# An antibody interface on a putative single-stranded DNA binding protein

A single arginine, projecting from a strand beside a patch of aliphatic side chains, distinguished the site examined here, which also took in a run of three lysines. The target was a putative single-stranded DNA binding protein from Corallinophycidae, and the binder was an antibody Fv made of heavy-chain (HC) and light-chain (LC) variable domains.

Target sequence: MNICLLTARVIESPKRIFHNNQYLTEFTISFPHLKKKLCCTTVICSGKMSQEAFDLYYLGDYIILEGRLLIKKSPNQKFKLVIKIINLHPAHIFINKW

Starting design: VH: DVQLQESGPGLVKPSQSLSLTCSVTGYSITGEYLWNWIRQFPGNKLEWMGYIDYDGDTDYNPSLKNRVSITRDTSKNQFFLKLNSVTAEDTARYYCTRAELEIDYWGQGTLVTVSA VL: DIVMTQSQKFMSTSVGDRVSITCKASQNIYILLAWYQQKPGQSPKLLIYSAFTRYTGVPDRFTGSGSGTDFTLTINNMKSEDLADYFCQQYLSDTLTFGAGTKLELK

A model of the two together, with the target as the first chain:
Amino acid sequence: MNICLLTARVIESPKRIFHNNQYLTEFTISFPHLKKKLCCTTVICSGKMSQEAFDLYYLGDYIILEGRLLIKKSPNQKFKLVIKIINLHPAHIFINKW
Amino acid sequence: DVQLQESGPGLVKPSQSLSLTCSVTGYSITGEYLWNWIRQFPGNKLEWMGYIDYDGDTDYNPSLKNRVSITRDTSKNQFFLKLNSVTAEDTARYYCTRAELEIDYWGQGTLVTVSA
Amino acid sequence: DIVMTQSQKFMSTSVGDRVSITCKASQNIYILLAWYQQKPGQSPKLLIYSAFTRYTGVPDRFTGSGSGTDFTLTINNMKSEDLADYFCQQYLSDTLTFGAGTKLELK
């Protein structure tokens, strides 16, 4: 099973990209990594979530996401983690203590 | 009501070590947060030197080439800076600070002059 | 290292003016930027974090804007107590870096 659940912050505005006769929505999130360090990674929304992510989520928003972890390999053998979104929700809790 | 106060010698000779103490009141250095040293040179340039976190783990600015070490004494709620092999270029005002991600508390700073 | 550039070292202003201080990052730092105020003889104090969020107790005449590489601190209705040095600082990288500062002066 490849599923993760995160509370994260939108740190780059969602943008639409066109791929395989569909619009995807792509944005960057941050979440706590170890202690007080942040991890920043790209998330991708497809299907019905694509339009919702673009329309309803803004820079600086806190979100709750459910997604699948993907590993993208670059030509120089670097690996990058990307999250394919299954579900998005607004985070209604105050989370400044993490 | 968190306060940070730097202390230590204001004059250090070249090639010797600079040692400073940060005394913290109003919050335990083992509670949360990163506990940093930041220096400000003549001309106002700010340089992050490193931190010790609430677990006692450290991270340092690579530009200091392992000259820097940061330690703590949790029983006194203090953390310390040691900078080896100083030169006149290390003359600066030294601050201890607290950060979650952004720096929310600064000490008043202490001037350290490196001079023969 | 991520280089933070404040292209204006000095800015002349008058009480009541709208003042904008700019900061440019050498790479995308998203919104992971803080602004600090340093008055003469004092330590820096946090004004803005996350590019646009005011720290507690900061007057609402201070606003932050921008994302990515270009950031602005705006002071509306400038007051004499706002005469200070202003520094931007990124916290995306493990190595924290600061701009060189912008000094506000009268006239």

All structures and binding changes described here were computational predictions rather than experimental observations. Residues are numbered sequentially along each chain, not by an antibody scheme, and those without an HC or LC label belong to the target. Each round mutated the best design so far, called the template, and was judged against it.

## The CDR1 loops and their neighbours

Round 1 changed HC glycine 31 to serine, at a CDR1 position with no lasting contact with the target. The mutation was predicted to be neutral and was not retained. Serine formed no steady contact either, which probably explained the indifference.

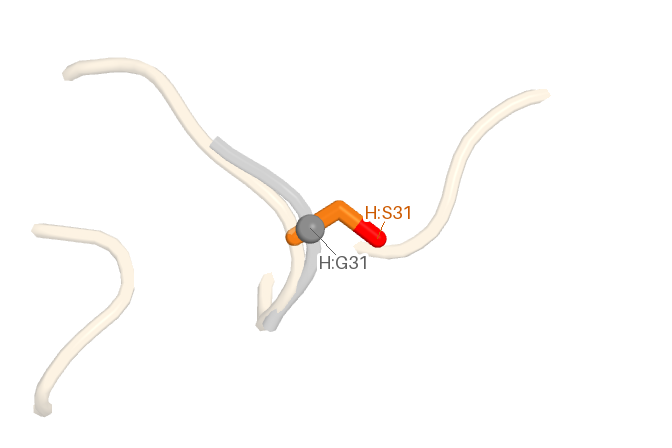
HC glycine 31 to serine is shown with the old residue in gray and the new in orange; target residues, blue in close-ups, are too distant to appear here. Throughout, dashed lines are the polar contacts of just the one model drawn; only those that persist from model to model count as bonds in the text.

Round 2 converted LC leucine 32 to glutamate, replacing a CDR1 side chain that rested against target Leu38. This was predicted to diminish binding, so the leucine stayed. The complex could no longer be modelled reliably, plausibly because a carboxylate is costly to strip of water against a nonpolar surface.

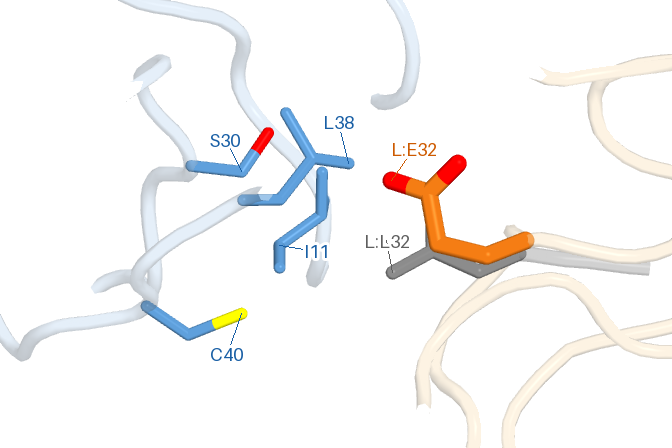
LC leucine 32 to glutamate is shown with target Ile11, Ser30, Leu38 and Cys40.

Round 3 paired HC leucine 34 to glycine with LC tyrosine 30 to leucine. The original leucine lay against target Lys36, while the tyrosine covered Ile11, Glu12 and Thr28. The pair was predicted to be deleterious and was dropped. No dependable binding geometry emerged; both mutations removed contact surface, and either could have been responsible.

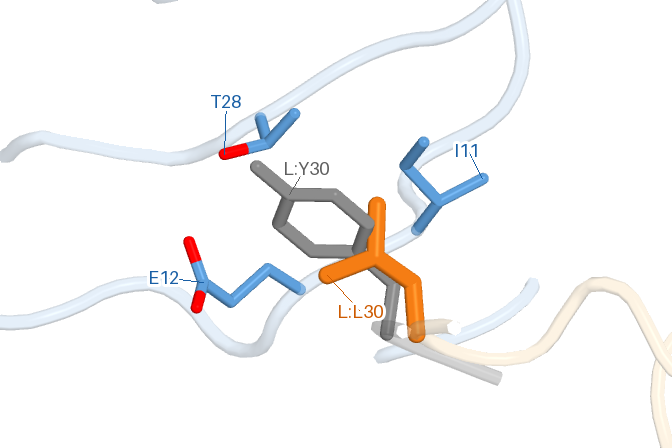
LC tyrosine 30 to leucine appears beside target Ile11, Glu12 and Thr28.

In round 4, HC leucine 34 to tryptophan, at the Lys36 contact, accompanied HC tyrosine 51 to lysine, at a CDR2 position that grazed target Lys37. Together they were predicted to diminish binding, and the template stood. The Fv's placement became uncertain, perhaps through crowding by the indole or repulsion between the new lysine and those of the target.

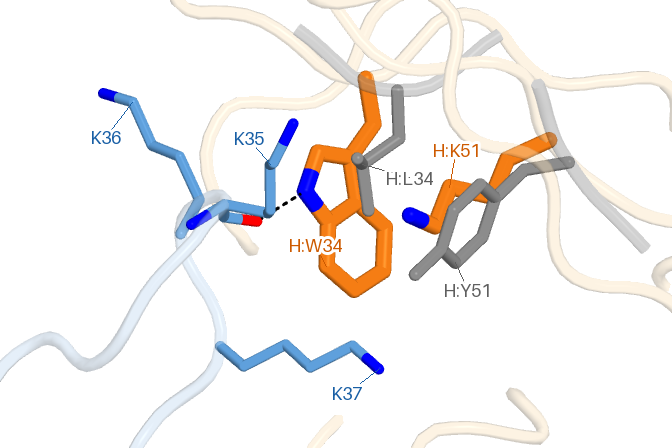
HC leucine 34 to tryptophan and HC tyrosine 51 to lysine are drawn with target Lys35, Lys36 and Lys37.

Round 5 combined HC tyrosine 54 to lysine, where the CDR2 ring lay along target Lys35, with LC leucine 92 to glutamine, where CDR3 brushed Cys40. The predicted effect was deleterious, and neither was kept. No reliable complex was obtained, although a positive charge facing Lys35 was a plausible liability.

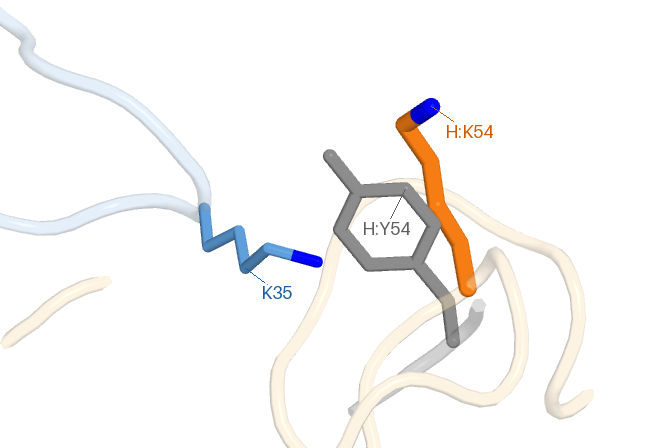
HC tyrosine 54 to lysine is shown with target Lys35.

## The Arg9 surface and the lysine loop

Round 6 changed LC threonine 53 to aspartate in CDR2, where the threonine only just reached target Arg9. The mutation was predicted to boost binding and entered the template. Aspartate formed a salt bridge with Arg9, so the gain probably came from turning a marginal contact into a complementary charge pair.

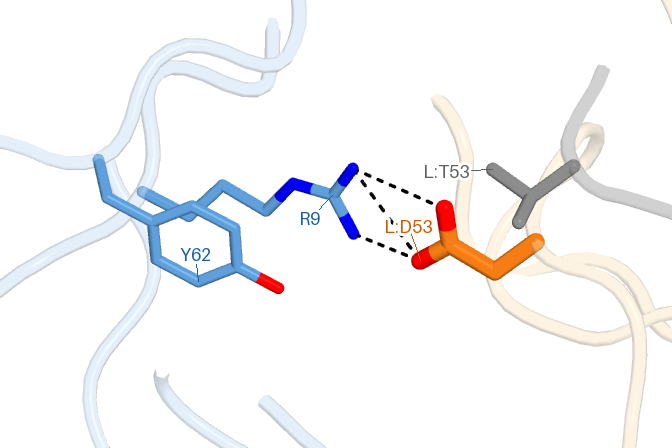
LC threonine 53 to aspartate appears with target Arg9 and Tyr62.

Round 7 introduced HC leucine 34 to phenylalanine; in this template the leucine merely skimmed target Lys35. The exchange was predicted to be neutral and was left behind. The ring made the same glancing contact, suggesting that its extra bulk found little to engage.

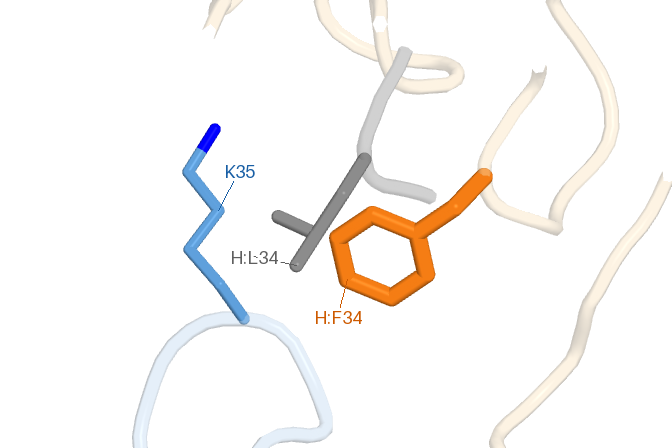
HC leucine 34 to phenylalanine is drawn beside target Lys35.

Round 8 joined LC isoleucine 31 to glycine with LC tyrosine 55 to phenylalanine. The CDR1 isoleucine nestled among target Arg9, Ile11 and Leu59, whereas the CDR2 tyrosine had no persistent partner. Predicted to be strongly deleterious, the pair was discarded. The complex was poorly defined, and loss of the isoleucine's packing seemed the likelier cause, though it was not tested alone.

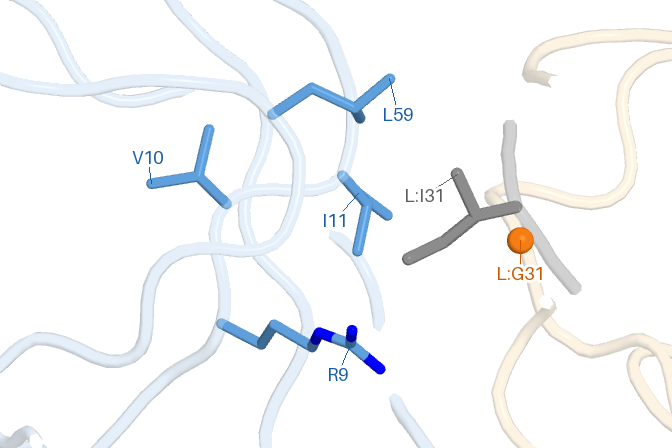
LC isoleucine 31 to glycine is shown among target Arg9, Val10, Ile11 and Leu59.

Round 9 tried LC isoleucine 31 to phenylalanine in the same niche, together with HC glutamate 100 to aspartate. That CDR3 glutamate lay against target Lys36 and formed salt bridges with it and Lys97. These mutations were predicted to diminish binding sharply and were rejected. With no trustworthy structure, an oversized ring and a carboxylate of shorter reach both remained possible explanations.

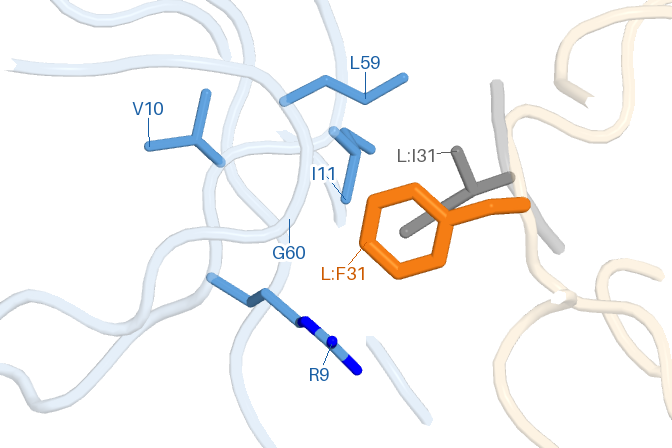
LC isoleucine 31 to phenylalanine appears with target Arg9, Ile11, Leu59 and Gly60.

Round 10 changed LC phenylalanine 52 to aspartate, at a CDR2 position whose ring covered target Gly60. This single mutation was predicted to be highly deleterious, and the phenylalanine remained. No clear binding arrangement survived. Glycine leaves backbone exposed for a flat ring to lie on, and a small charged group was presumably a poor substitute, even with Arg9 nearby.

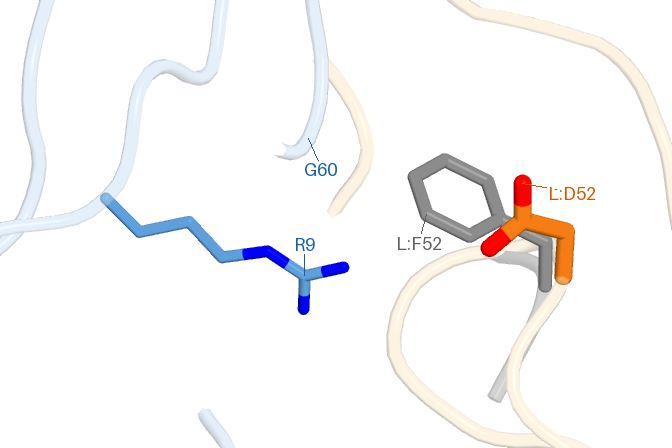
LC phenylalanine 52 to aspartate is drawn with target Arg9 and Gly60.

## The CDR3 loops

Round 11 brought HC leucine 101 to asparagine and LC leucine 92 to lysine. The HC leucine pressed against target Lys37 and Leu38, and the LC leucine lightly touched Cys40. The combination was predicted to be beneficial and became the template. Asparagine kept the Leu38 contact, the new lysine had no steady partner, and LC Leu32 lost its packing against Leu38. These contacts did not explain the gain.

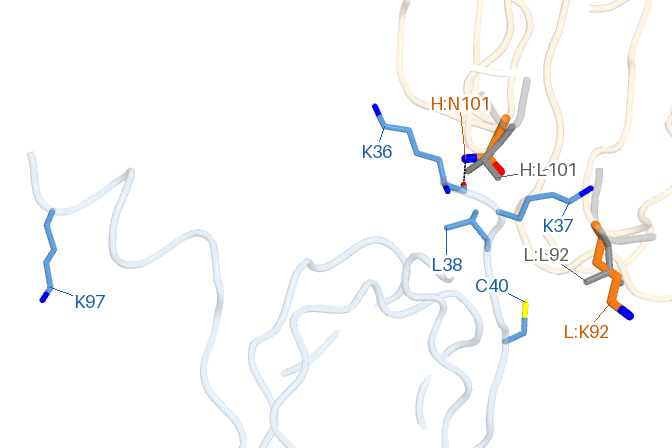
HC leucine 101 to asparagine and LC leucine 92 to lysine are shown with target Lys36, Lys37, Leu38 and Cys40.

Round 12 tested HC glutamate 100 to tyrosine with LC aspartate 94 to tyrosine. By then the glutamate only grazed target Lys36, while the aspartate formed a salt bridge with Lys37. The predicted effect was neutral, leaving the template unchanged. HC Tyr100 lay against Lys36 and Lys97, and LC Tyr94 against Lys37, which also gained a hydrogen bond from HC Tyr51 and a salt bridge from HC Asp59. These additions may simply have offset the lost charge pair.

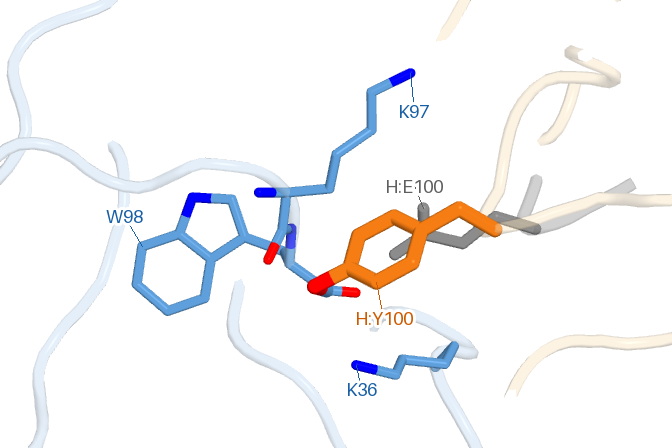
HC glutamate 100 to tyrosine appears beside target Lys36, Lys97 and Trp98.

## The surface around Ile11 and Leu59

Round 13 combined LC isoleucine 31 to tyrosine with LC phenylalanine 52 to tyrosine. Both original residues contacted target Leu59, with the isoleucine also meeting Ile11 and the phenylalanine Gly60. The pair was predicted to diminish binding greatly and was set aside. The Fv could not be placed with confidence; added bulk or hydroxyl groups may have suited this nonpolar surface poorly.

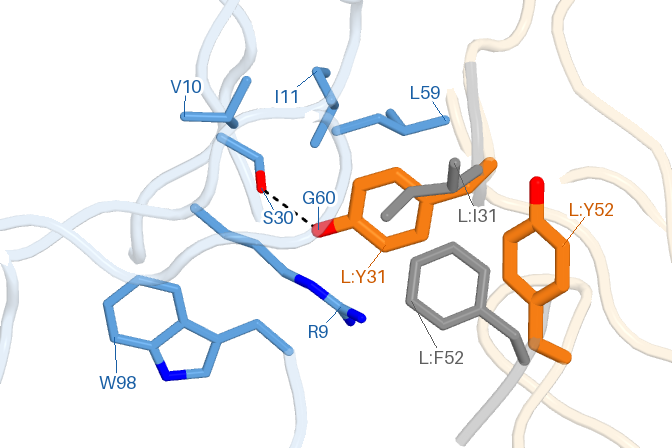
LC isoleucine 31 to tyrosine and LC phenylalanine 52 to tyrosine are drawn with target Arg9, Ile11, Leu59 and Gly60.

Round 14 comprised HC aspartate 53 to asparagine, LC isoleucine 31 to lysine, LC serine 50 to threonine and LC aspartate 94 to isoleucine. The HC aspartate had no stable contact, but the isoleucine met target Ile11 and Leu59, the serine hydrogen-bonded to Arg9, and the LC aspartate paired with Lys37. The set was predicted to be severely deleterious, and none was adopted. No reliable geometry resulted, and a lysine in a nonpolar niche near Arg9 was one of several possible causes.

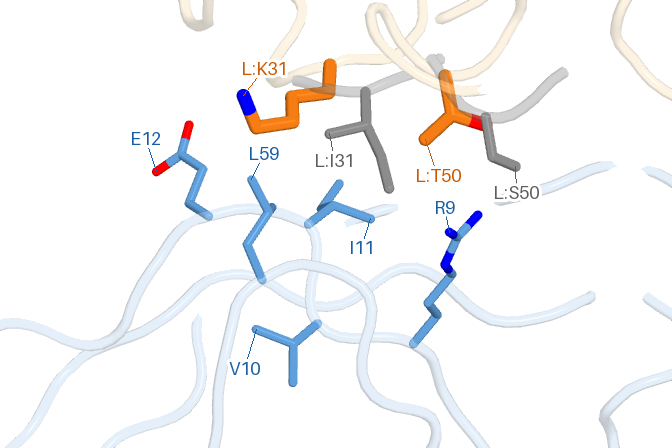
LC isoleucine 31 to lysine and LC serine 50 to threonine are shown with target Arg9, Ile11, Glu12 and Leu59.

Round 15 paired HC leucine 34 to tyrosine with LC leucine 32 to phenylalanine. Both leucines made only faint contacts, the former with target Lys37 and the latter with Leu38 and Cys40. The mutations were predicted to boost binding, and both were carried forward. HC Tyr34 settled against Lys37, and LC Phe32 spanned Ile11, Ser30 and Leu38. HC Asp53 and HC Asp55 gained packing with Lys35, as did LC Ile31 with Arg9, although LC Asp94 lost its salt bridge. The rings probably filled loose spaces, but their contributions could not be separated.

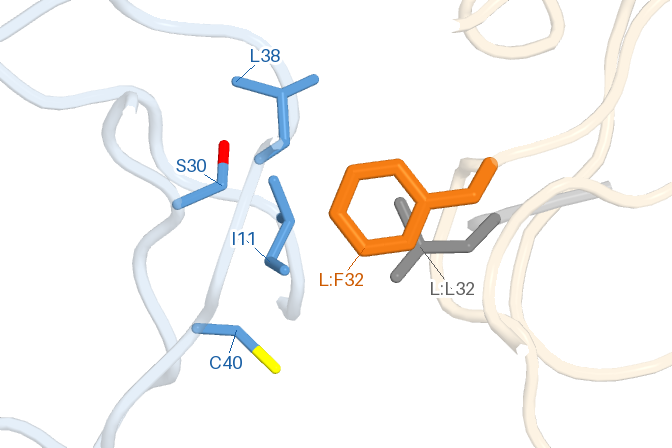
LC leucine 32 to phenylalanine appears among target Ile11, Ser30, Leu38 and Cys40.

## The charged flanks of the site

Round 16 introduced HC tyrosine 54 to lysine, HC glutamate 100 to serine, LC asparagine 28 to serine and LC tyrosine 30 to leucine. The HC residues lay against target Lys35 and Lys36, respectively; the asparagine brushed Glu12, and the LC tyrosine covered Ile11, Glu12 and Thr28. The combination was predicted to be strongly deleterious and was not kept.

HC Ser100 retained Lys36 and hydrogen-bonded to Lys97, but HC Lys54 scarcely reached Lys35, LC Ser28 had no steady contact, and LC Leu30 held only Glu12. The salt bridge from HC Glu32 to Lys36 also disappeared. Loss of the tyrosines' broad packing offered a likely explanation, consistent with rounds 3 and 5.

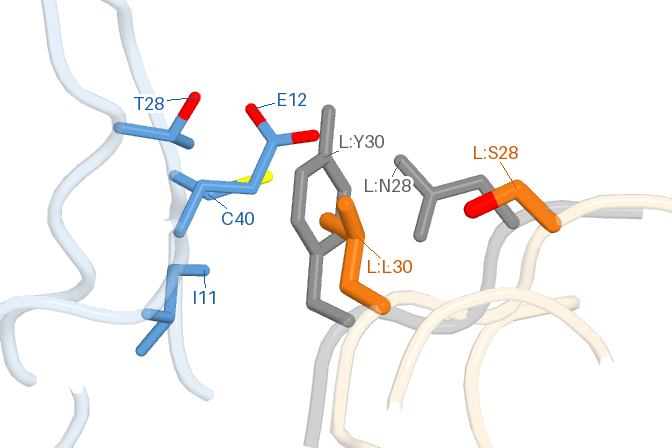
LC tyrosine 30 to leucine and LC asparagine 28 to serine are drawn with target Ile11, Glu12, Thr28 and Cys40.

Round 17 changed LC aspartate 53 to phenylalanine, at the salt bridge with target Arg9. This was predicted to diminish binding substantially, so the aspartate stayed. The ring rested against Arg9, and Lys37 gained polar partners, while contacts with Ser30, Lys35 and the Lys36 backbone were lost. Packing against the arginine apparently could not replace pairing with its charge.

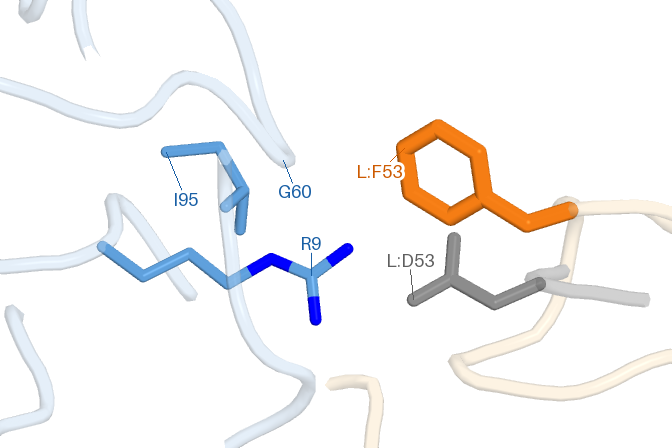
LC aspartate 53 to phenylalanine is shown with target Arg9, Gly60 and Ile95.

Round 18 altered the HC alone: glycine 31 to serine, aspartate 53 to asparagine, aspartate 59 to histidine and glutamate 100 to tryptophan. HC Gly31 and HC Asp59 lacked steady contacts, HC Asp53 packed and formed a salt bridge with target Lys35, and HC Glu100 lay against Lys36. The set was predicted to be beneficial and became the template.

HC Trp100 stretched across Lys35, Lys36 and Lys37, with a backbone hydrogen bond to Lys37. HC Ser31 made a backbone hydrogen bond to Lys35, and HC Asn101 gained packing with Lys37, while HC Asn53 and HC His59 had no stable partners. Salt bridges to Lys35 and Lys36 were lost, suggesting that packing and hydrogen bonds more than compensated. Tryptophan was a plausible contributor, but its effect was not isolated.

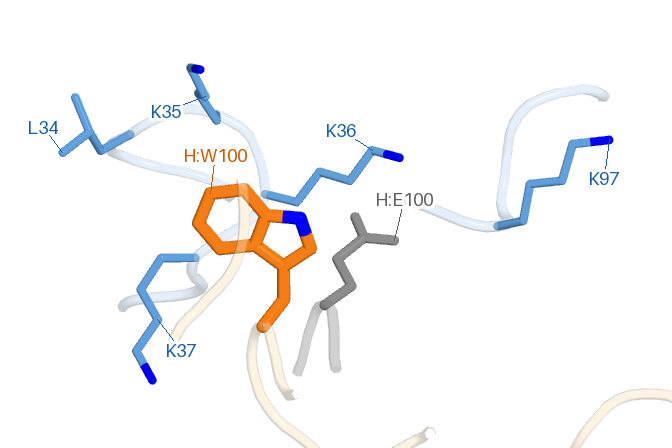
HC glutamate 100 to tryptophan appears with target Leu34, Lys35, Lys36, Lys37 and Lys97.

## The interface as a whole

The design from round 18 was the best overall, with a confidently modelled interface and far better predicted binding than the start. It carried the mutations of rounds 6, 11, 15 and 18.

Final design: VH: DVQLQESGPGLVKPSQSLSLTCSVTGYSITSEYYWNWIRQFPGNKLEWMGYINYDGDTHYNPSLKNRVSITRDTSKNQFFLKLNSVTAEDTARYYCTRAWNEIDYWGQGTLVTVSA VL: DIVMTQSQKFMSTSVGDRVSITCKASQNIYIFLAWYQQKPGQSPKLLIYSAFDRYTGVPDRFTGSGSGTDFTLTINNMKSEDLADYFCQQYKSDTLTFGAGTKLELK

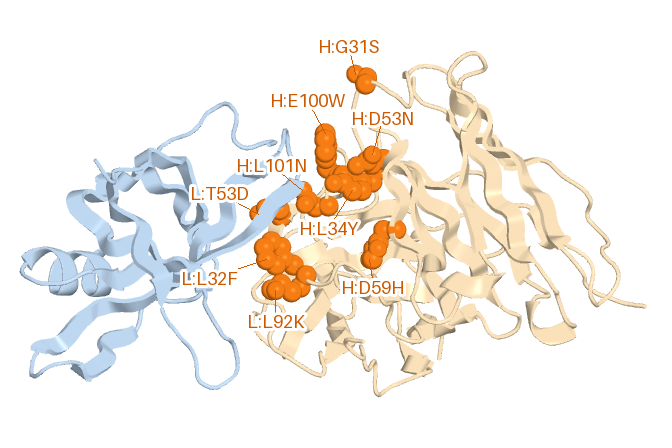
The final complex is shown with the target in pale blue, the binder in pale orange and side chains that differ from the start as orange spheres.

The predictions favored a closely fitted, largely nonpolar LC surface with an acid facing target Arg9. Single mutations gave the clearest support, pointing to aspartate at LC 53, phenylalanine at LC 52 over Leu59 and Gly60, and a hydrophobic residue at LC 32, ultimately phenylalanine, against Ile11 and Leu38. LC Ile31 and LC Tyr30 also appeared worth preserving, since every variant replacing either was predicted to bind less well, although always alongside other mutations.

Along the target's lysine run, the predictions favored aromatic packing by HC Tyr34, HC Tyr54 and HC Trp100, with HC Asn101 hydrogen-bonding to the backbone of Lys36 and Leu38. These preferences rested on combined mutations and were less certain. The designs to avoid were those that put acids on the packing positions LC 32 or LC 52 and, more tentatively, those that shrank, enlarged or charged LC 31 or placed lysine at HC 51 or HC 54. Basic as the site was, the predictions rewarded added negative charge only where it paired directly with Arg9.